# A nanobody against a CHC2 zinc finger domain-containing protein from Echinicola

Target: MNIKQASELSIIGFLEKLGIKPSKISGDSYFYHSPYRKENTPSFKVSASKNLWIDFGDNNYGGKVLDLVMKLKPGISVSDALHYIEDITGNSFSFHPQEPMEKEQDPK

Starting nanobody (both chains are numbered sequentially): QVQLQESGGGLVQAGGSLRLSCVASGRTNIVFRDVWFRQAPGKERKFVAAIEFLDIDYAESVKGRFTISRDNAKNTVHLQMNSLKPEDTAVYYCHSENLFTDEEYWGKGTQVTVSS

Computed backbone of the complex, before any changes:
């Protein structure tokens, strides 16, 4: 698994695999008690459509699945975090050959 | 109101290096995609590099020579440009997109000139 593949993993689906359920769902917004810090108010928000999280109780820090794992496991290397994600998701992605062409447009 | 200010441009000989910085003021979170574009005289604006959390992309023409990085504590994006070539001569623009609101912001650009 590489960073681009990890960036496409559903945050909501990943949290479900960890046994973490939302406290409230309001449209596109899934609210959780933070998975990596103790709090009484669910200040951790995930946008389902954008597949992004933000923690309003942690200086508005945010990210995707890989960033979440690095919060869950402080000091973990990116390589070890990717292996952890593979173990949790059961995913074994083959690295796809990179397209050998010049990109003149923002890929996103 | 997010505002972007580029710096670090200038004149450099081929083979040289420059480091561009883009300071974002008024940003209240780190949930942004930051991009460097460049525009040579009479040409279309072209993608150079992007950073979105740990996800980094480069145009093929700059891979191995340019490095994008982000300092979240300082709200600053950097572009380290090494092994510069005359074809790298352009105005370099910082671009930022709020990933929750889709609001986009542009800097005014900084000139990079690479002489033979």
């Amino acid at each position: 698994m590489n960073i681009k593949q990890a960036s496409e993993l559903s945050i909501i689906g990943f949290l479900e695999k960890l046994g973490i359920k939302p406290s409230k769902i309001s449209g596109d917004s899934y609210f959780y008690h933070s998975p990596y810090r103790k709090e009484n108010t669910p200040s951790f928000k995930v946008s389902a459509s954008k597949n992004l999280w933000i923690d309003f109780g942690d200086n508005n820090y945010g990210g995707k699945v890989l960033d979440l794992v690095m919060k869950l496991k402080p000091g973990i290397s990116v390589s070890d975090a990717l292996h952890y994600i593979e173990d949790i998701t059961g995913n074994s992605f083959s690295f796809h050959p990179q397209e050998p062409m010049e990109k003149e447009q923002d890929p996103k | 109101q997010v505002q972007l200010q580029e710096s670090g441009g200038g004149l450099v000989q081929a083979g040289g290096s420059l480091r561009l910085s883009c300071v974002a003021s008024g940003r209240t979170n780190i949930v942004f995609r930051d991009v460097w574009f460049r525009q040579a005289p009479g040409k279309e604006r072209k993608f150079v590099a992007a950073i979105e959390f740990l996800d980094i992309d480069y145009a093929e023409s700059v891979k191995g020579r340019f490095t994008i990085s982000r300092d979240n504590a300082k709200n600053t994006v950097h572009l380290q440009m090494n092994s510069l070539k005359p074809e790298d001569t352009a105005v370099y623009y910082c671009h930022s997109e709020n990933l929750f609101t889709d609001e986009e912001y542009w800097g005014k650009g900084t000139q990079v000139t690479v002489s033979s």

All structures and binding outcomes here come from computation, and none has been measured.

## CDR1 near target Tyr61 and Ile54

Q: Binder Ile30 rests against target Tyr61. What does the replacement I30Q do?

A: Predicted binding is essentially unchanged. Gln30 only grazes target Asn60 and Tyr61, while binder Asp57 picks up target Met101. Close hydrophobic packing seems dispensable here. The starting design remains the parent, the best so far, from which the next mutant is made.

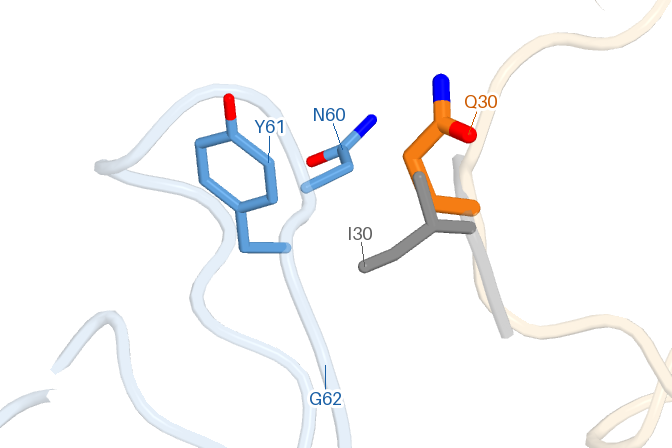
I30Q beside target Asn60, Tyr61 and Gly62, with the old side chain gray, the new one orange and target residues blue. In every panel, a dashed line is a polar contact in that particular model; the description keeps to bonds found in a majority of the models.

Q: Binder Val31 lies against target Ile54. How does V31L fare?

A: The mutant is a better predicted binder and becomes the parent. Leu31 keeps Ile54 and also reaches target Gly62, and binder Phe100 gains target Lys50. The longer side chain probably fills space left open by the glycine.

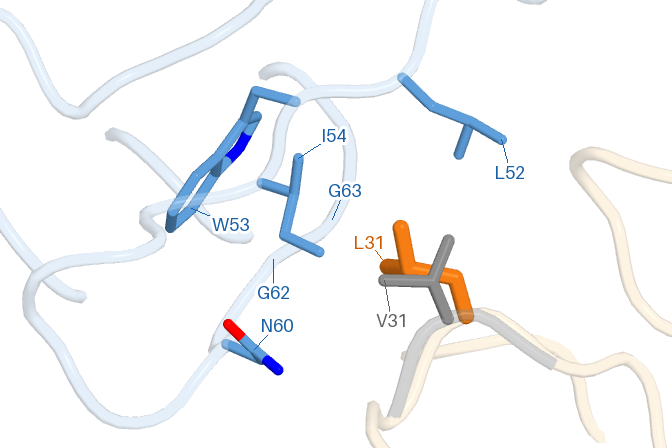
V31L with target Leu52, Trp53, Ile54, Asn60, Gly62 and Gly63.

## CDR2 and CDR3 around target Leu52, Lys4 and Leu66

Q: Binder Phe53, in CDR2, sits against target Leu52, Gly63, Lys64 and Asp67. What follows from F53G?

A: Predicted binding is greatly reduced. Gly53 makes no lasting contact, and binder Phe100 leaves target Lys50. Removing the ring likely empties a well-fitted hollow.

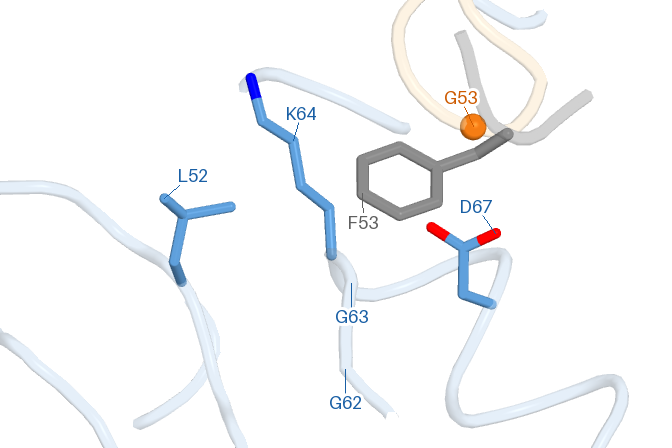
F53G with target Leu52, Gly62, Gly63, Lys64 and Asp67.

Q: Binder Leu99, in CDR3, touches target Leu52. What about L99Q?

A: This is a much poorer predicted binder. Gln99 still touches Leu52, but binder Phe53 loses target Lys64 and binder Phe100 loses target Lys50. A polar amide may be a poor partner for the hydrophobic leucine.

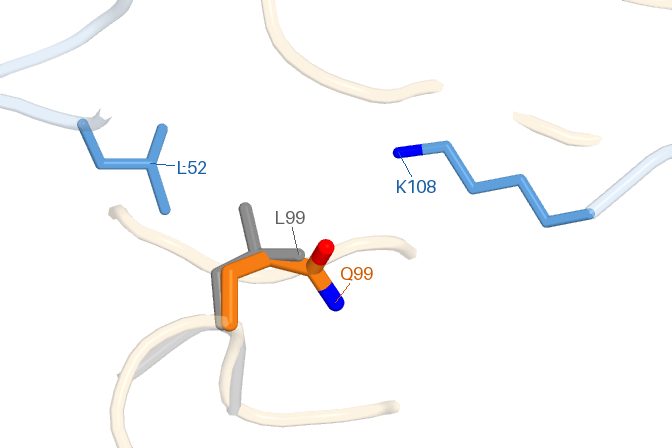
L99Q with target Leu52 and Lys108, the old binder laid onto the new pose.

Q: Binder Asp57, in CDR2, forms a salt bridge with target Lys4. What is the effect of D57W?

A: It is predicted to be very harmful. Trp57 lies against Lys4 but cannot pair with its charge. Binder Asp55 gains a hydrogen bond to target Ser7, and binder Phe100 loses target Lys50. The missing salt bridge is the likeliest cause, though bulk may contribute.

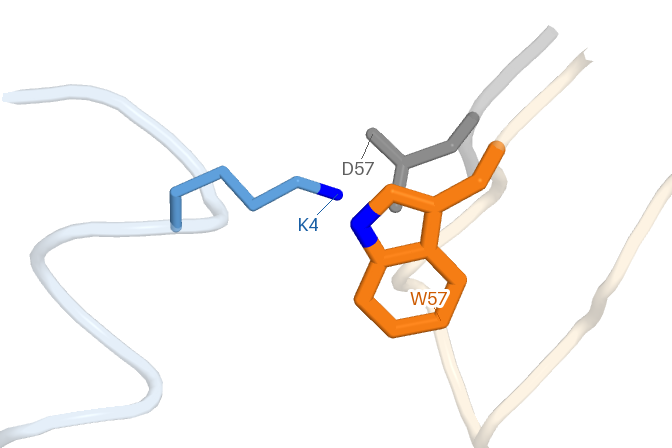
D57W beside target Lys4.

Q: Back at binder Leu99, against target Leu52, what does L99D do?

A: Predicted binding is sharply reduced. The complex cannot be modelled with confidence, so its contacts are unknown. Placing a charge against a hydrophobic surface is plausibly costly.

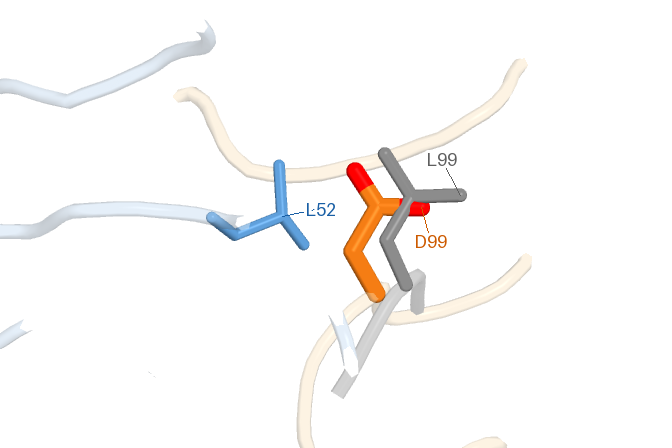
L99D beside target Leu52.

Q: F53Y adds a hydroxyl to the binder ring that meets target Leu52, Gly63, Lys64 and Asp67. What happens?

A: The mutant is a far poorer predicted binder. Tyr53 hydrogen-bonds to Asp67 and touches Lys64 and target Ser7, but leaves Leu52 and Gly63. The nanobody shifts, gaining contacts with target Ile3, Lys50 and Trp53 while CDR1 loses its hold on target Ile54, Asn60 and Tyr61. Together with F53G, this suggests a site that needs the ring but has no room for the hydroxyl.

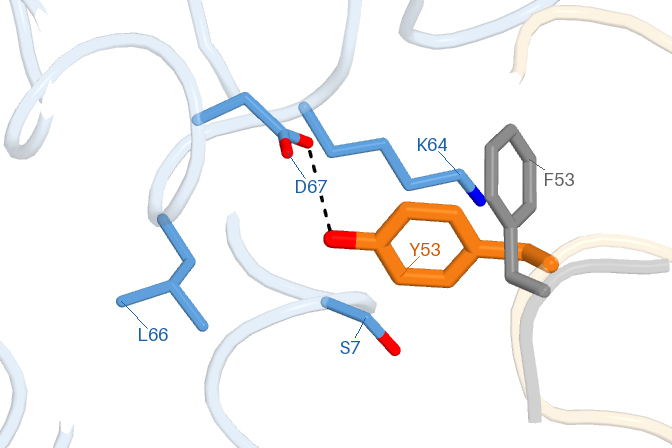
F53Y with target Ser7, Lys64, Leu66 and Asp67, the old binder laid onto the new pose.

Q: L99W puts a large aromatic where binder Leu99 meets target Leu52. How does it fare?

A: It is predicted to be strongly harmful, and no reliable pose emerges. Since glutamine and aspartate also do badly, the position seems to need both leucine's hydrophobicity and its modest size.

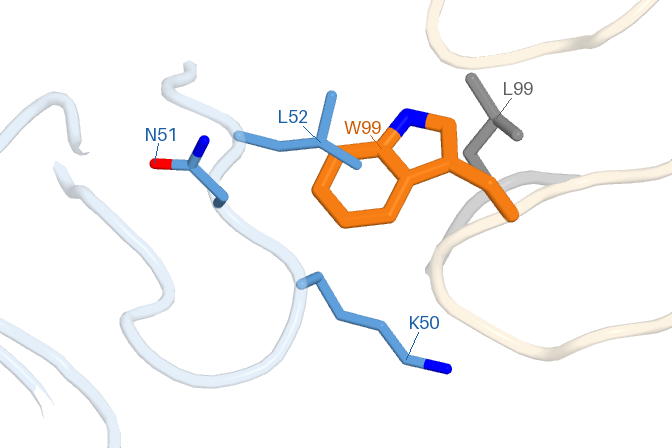
L99W with target Lys50, Asn51 and Leu52, the mutant laid onto the parent's pose.

Q: Binder Leu54, in CDR2, contacts target Leu66. What does its isomer do in L54I?

A: Predicted binding is reduced. The new isoleucine keeps Leu66 and adds target Val78, but binder Asn29 loses target Ile54 and binder Phe100 loses target Lys50. Branching nearer the backbone may alter how the nanobody sits.

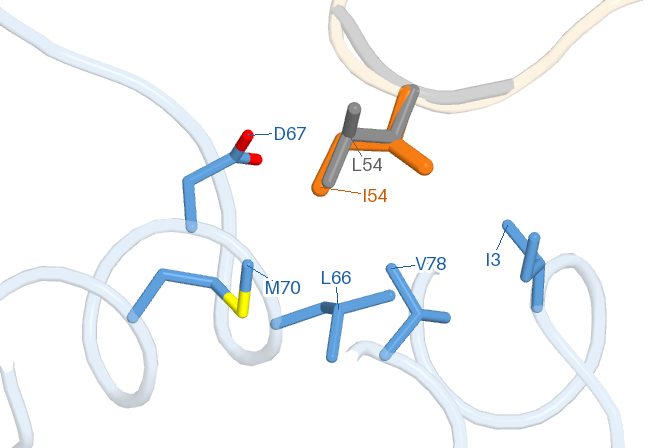
L54I with target Ile3, Leu66, Asp67, Met70 and Val78, the old binder laid onto the new pose.

## CDR3 beside target Lys50

Q: Binder Phe100 lies against target Ser47, Lys50 and Leu52. What comes of F100Y?

A: The replacement is predicted to be harmless, with no clear gain, and is not kept. Tyr100 keeps Ser47 and hydrogen-bonds to target Lys45, but gives up Lys50 and Leu52. Binder Glu60 also meets target Glu102. The gains and losses may roughly cancel.

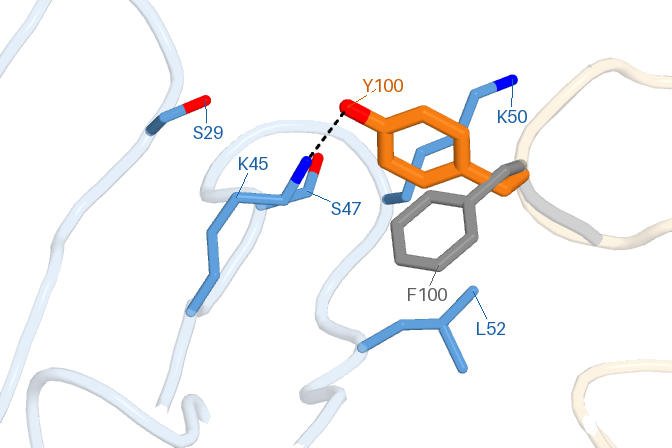
F100Y with target Ser29, Lys45, Ser47, Lys50 and Leu52, the old binder laid onto the new pose.

Q: Binder Asp102 forms a salt bridge with target Lys50. What does D102S do?

A: Predicted binding is about unchanged, and the parent stays. Ser102 only brushes Lys50, and binder Asn29 loses target Ile54. This salt bridge seems to add little, perhaps because water competes for the charges.

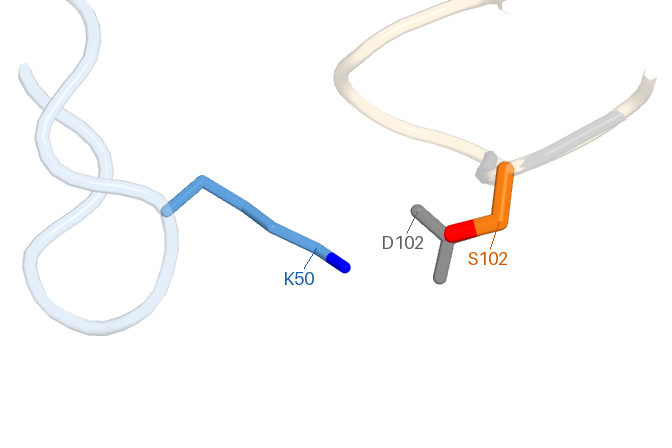
D102S beside target Lys50, the old binder laid onto the new pose.

## CDR1 along target Ile54 and Asn60

Q: Binder Asn29 touches target Ile54. How does N29L fare?

A: It is a much poorer predicted binder. Leu29 contacts target Asn60 instead of Ile54, and binder Phe100 loses target Lys50. Asparagine's small polar side chain may help shape the loop, although the contacts do not establish this.

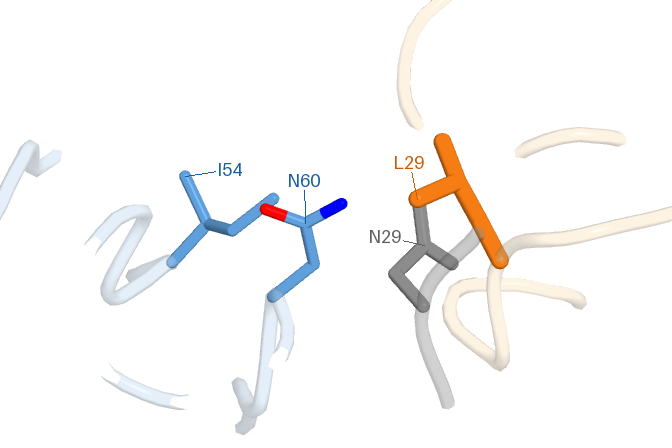
N29L with target Ile54 and Asn60.

Q: And N29F, at the same binder position beside target Ile54?

A: Predicted binding is again greatly reduced. Phe29 finds no stable partner, binder Thr28 loses its backbone hydrogen bond to target Asn60, and binder Phe100 leaves target Lys50. Both hydrophobic replacements appear to fit this stretch of loop badly.

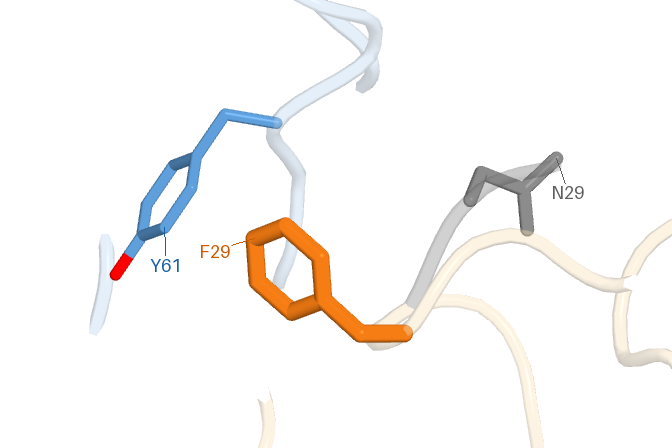
N29F beside target Tyr61, the old binder laid onto the new pose.

Q: Binder Thr28 makes a backbone hydrogen bond to target Asn60. What is the effect of T28S?

A: It is predicted to be harmful. Ser28 hardly reaches Asn60, and the contacts of binder Asn29 with target Ile54 and binder Phe100 with target Lys50 disappear. Threonine's methyl group may steady the backbone for that bond.

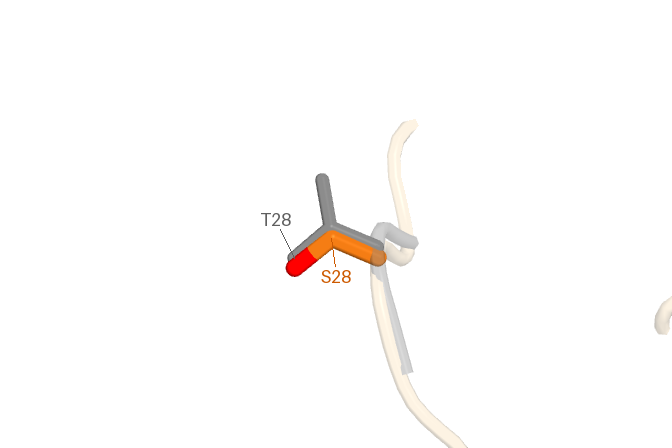
T28S, with the old binder laid onto the new pose and no target residue near enough to be drawn.

## CDR2 near target Lys4 and CDR3 near target Leu52

Q: Binder Asp55 forms a salt bridge with target Lys4. What does the longer acid of D55E do?

A: Predicted binding is improved, and this mutant, which also carries V31L, becomes the parent. In place of the Lys4 bridge, Glu55 pairs with target Lys64 and Lys108, and it touches and hydrogen-bonds to target Ser7. The extra methylene probably brings these partners within reach.

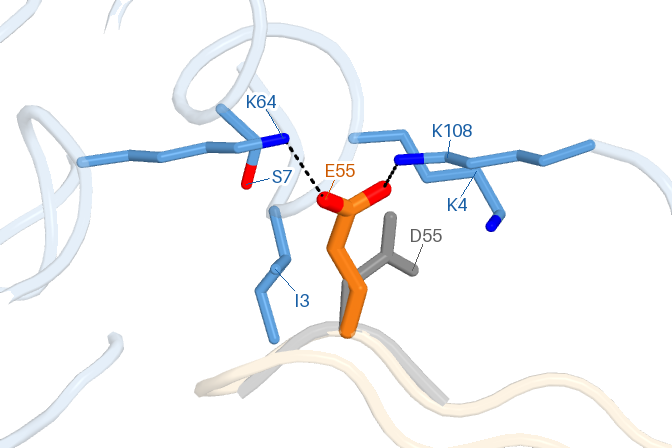
D55E with target Ile3, Lys4, Ser7, Lys64 and Lys108, the old binder laid onto the new pose.

Q: In this parent, binder Phe100 touches only target Leu52. What follows from F100L?

A: The mutant is a better predicted binder and is kept. Leu100 touches the same Leu52, so the contacts do not explain the gain. With tyrosine neutral in the earlier parent, an aromatic ring seems unnecessary here.

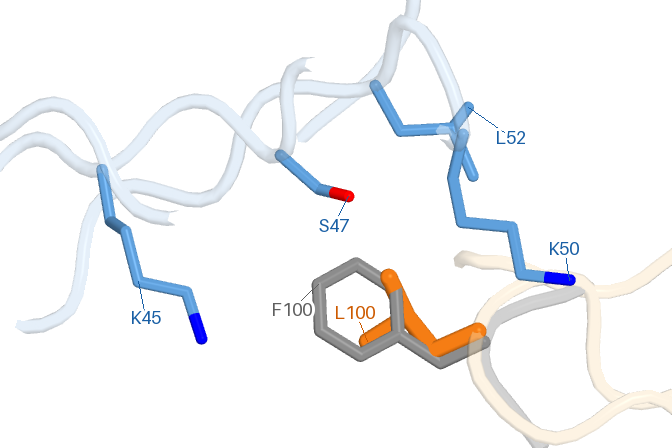
F100L with target Lys45, Ser47, Lys50 and Leu52.

## What this target wants

The best design carries V31L, D55E and F100L. It is a far better predicted binder than the start, and its interface is modelled with confidence.

Final nanobody: QVQLQESGGGLVQAGGSLRLSCVASGRTNILFRDVWFRQAPGKERKFVAAIEFLEIDYAESVKGRFTISRDNAKNTVHLQMNSLKPEDTAVYYCHSENLLTDEEYWGKGTQVTVSS

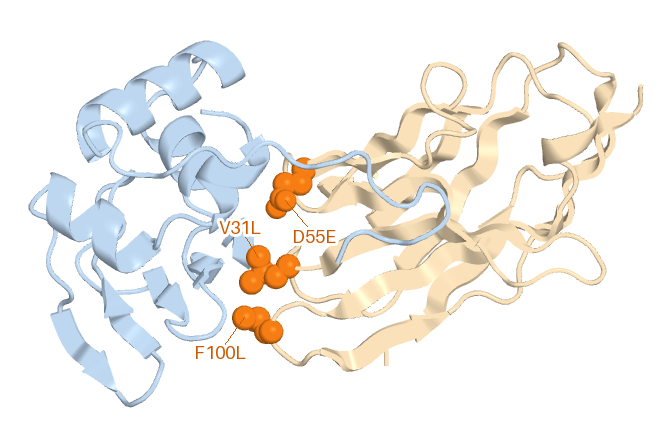
The final complex, with the target pale blue, the binder pale orange and side chains that differ from the start as orange spheres.

The predictions favor closely fitted hydrophobic side chains on the binder: Phe53 between target Leu52 and Asp67, Leu31 on target Ile54 and Gly62, Leu54 on target Leu66, and Leu100 on target Leu52. They also favor keeping binder Leu99, even though it has no steady target contact in the final model.

Facing the target's lysines, they favor acids in CDR2. Binder Asp57 pairs with Lys4, and in the final model Glu55 reaches Lys4, Lys64 and Lys108. Binder Glu52 also pairs with Lys64 and Lys108, while binder Arg33 and Phe47 meet the target's tail, but these three positions are untested.

In the binder's CDR1, the predictions favor Thr28 and Asn29 along target Asn60 and Ile54. Binder positions 30 and 102 each tolerate a neutral polar replacement. They argue against removing or extending the ring at binder position 53, polar or bulky residues at 99, larger hydrophobics at 29, and tryptophan in place of the acid at 57. Even the conservative T28S and L54I are predicted to cost binding.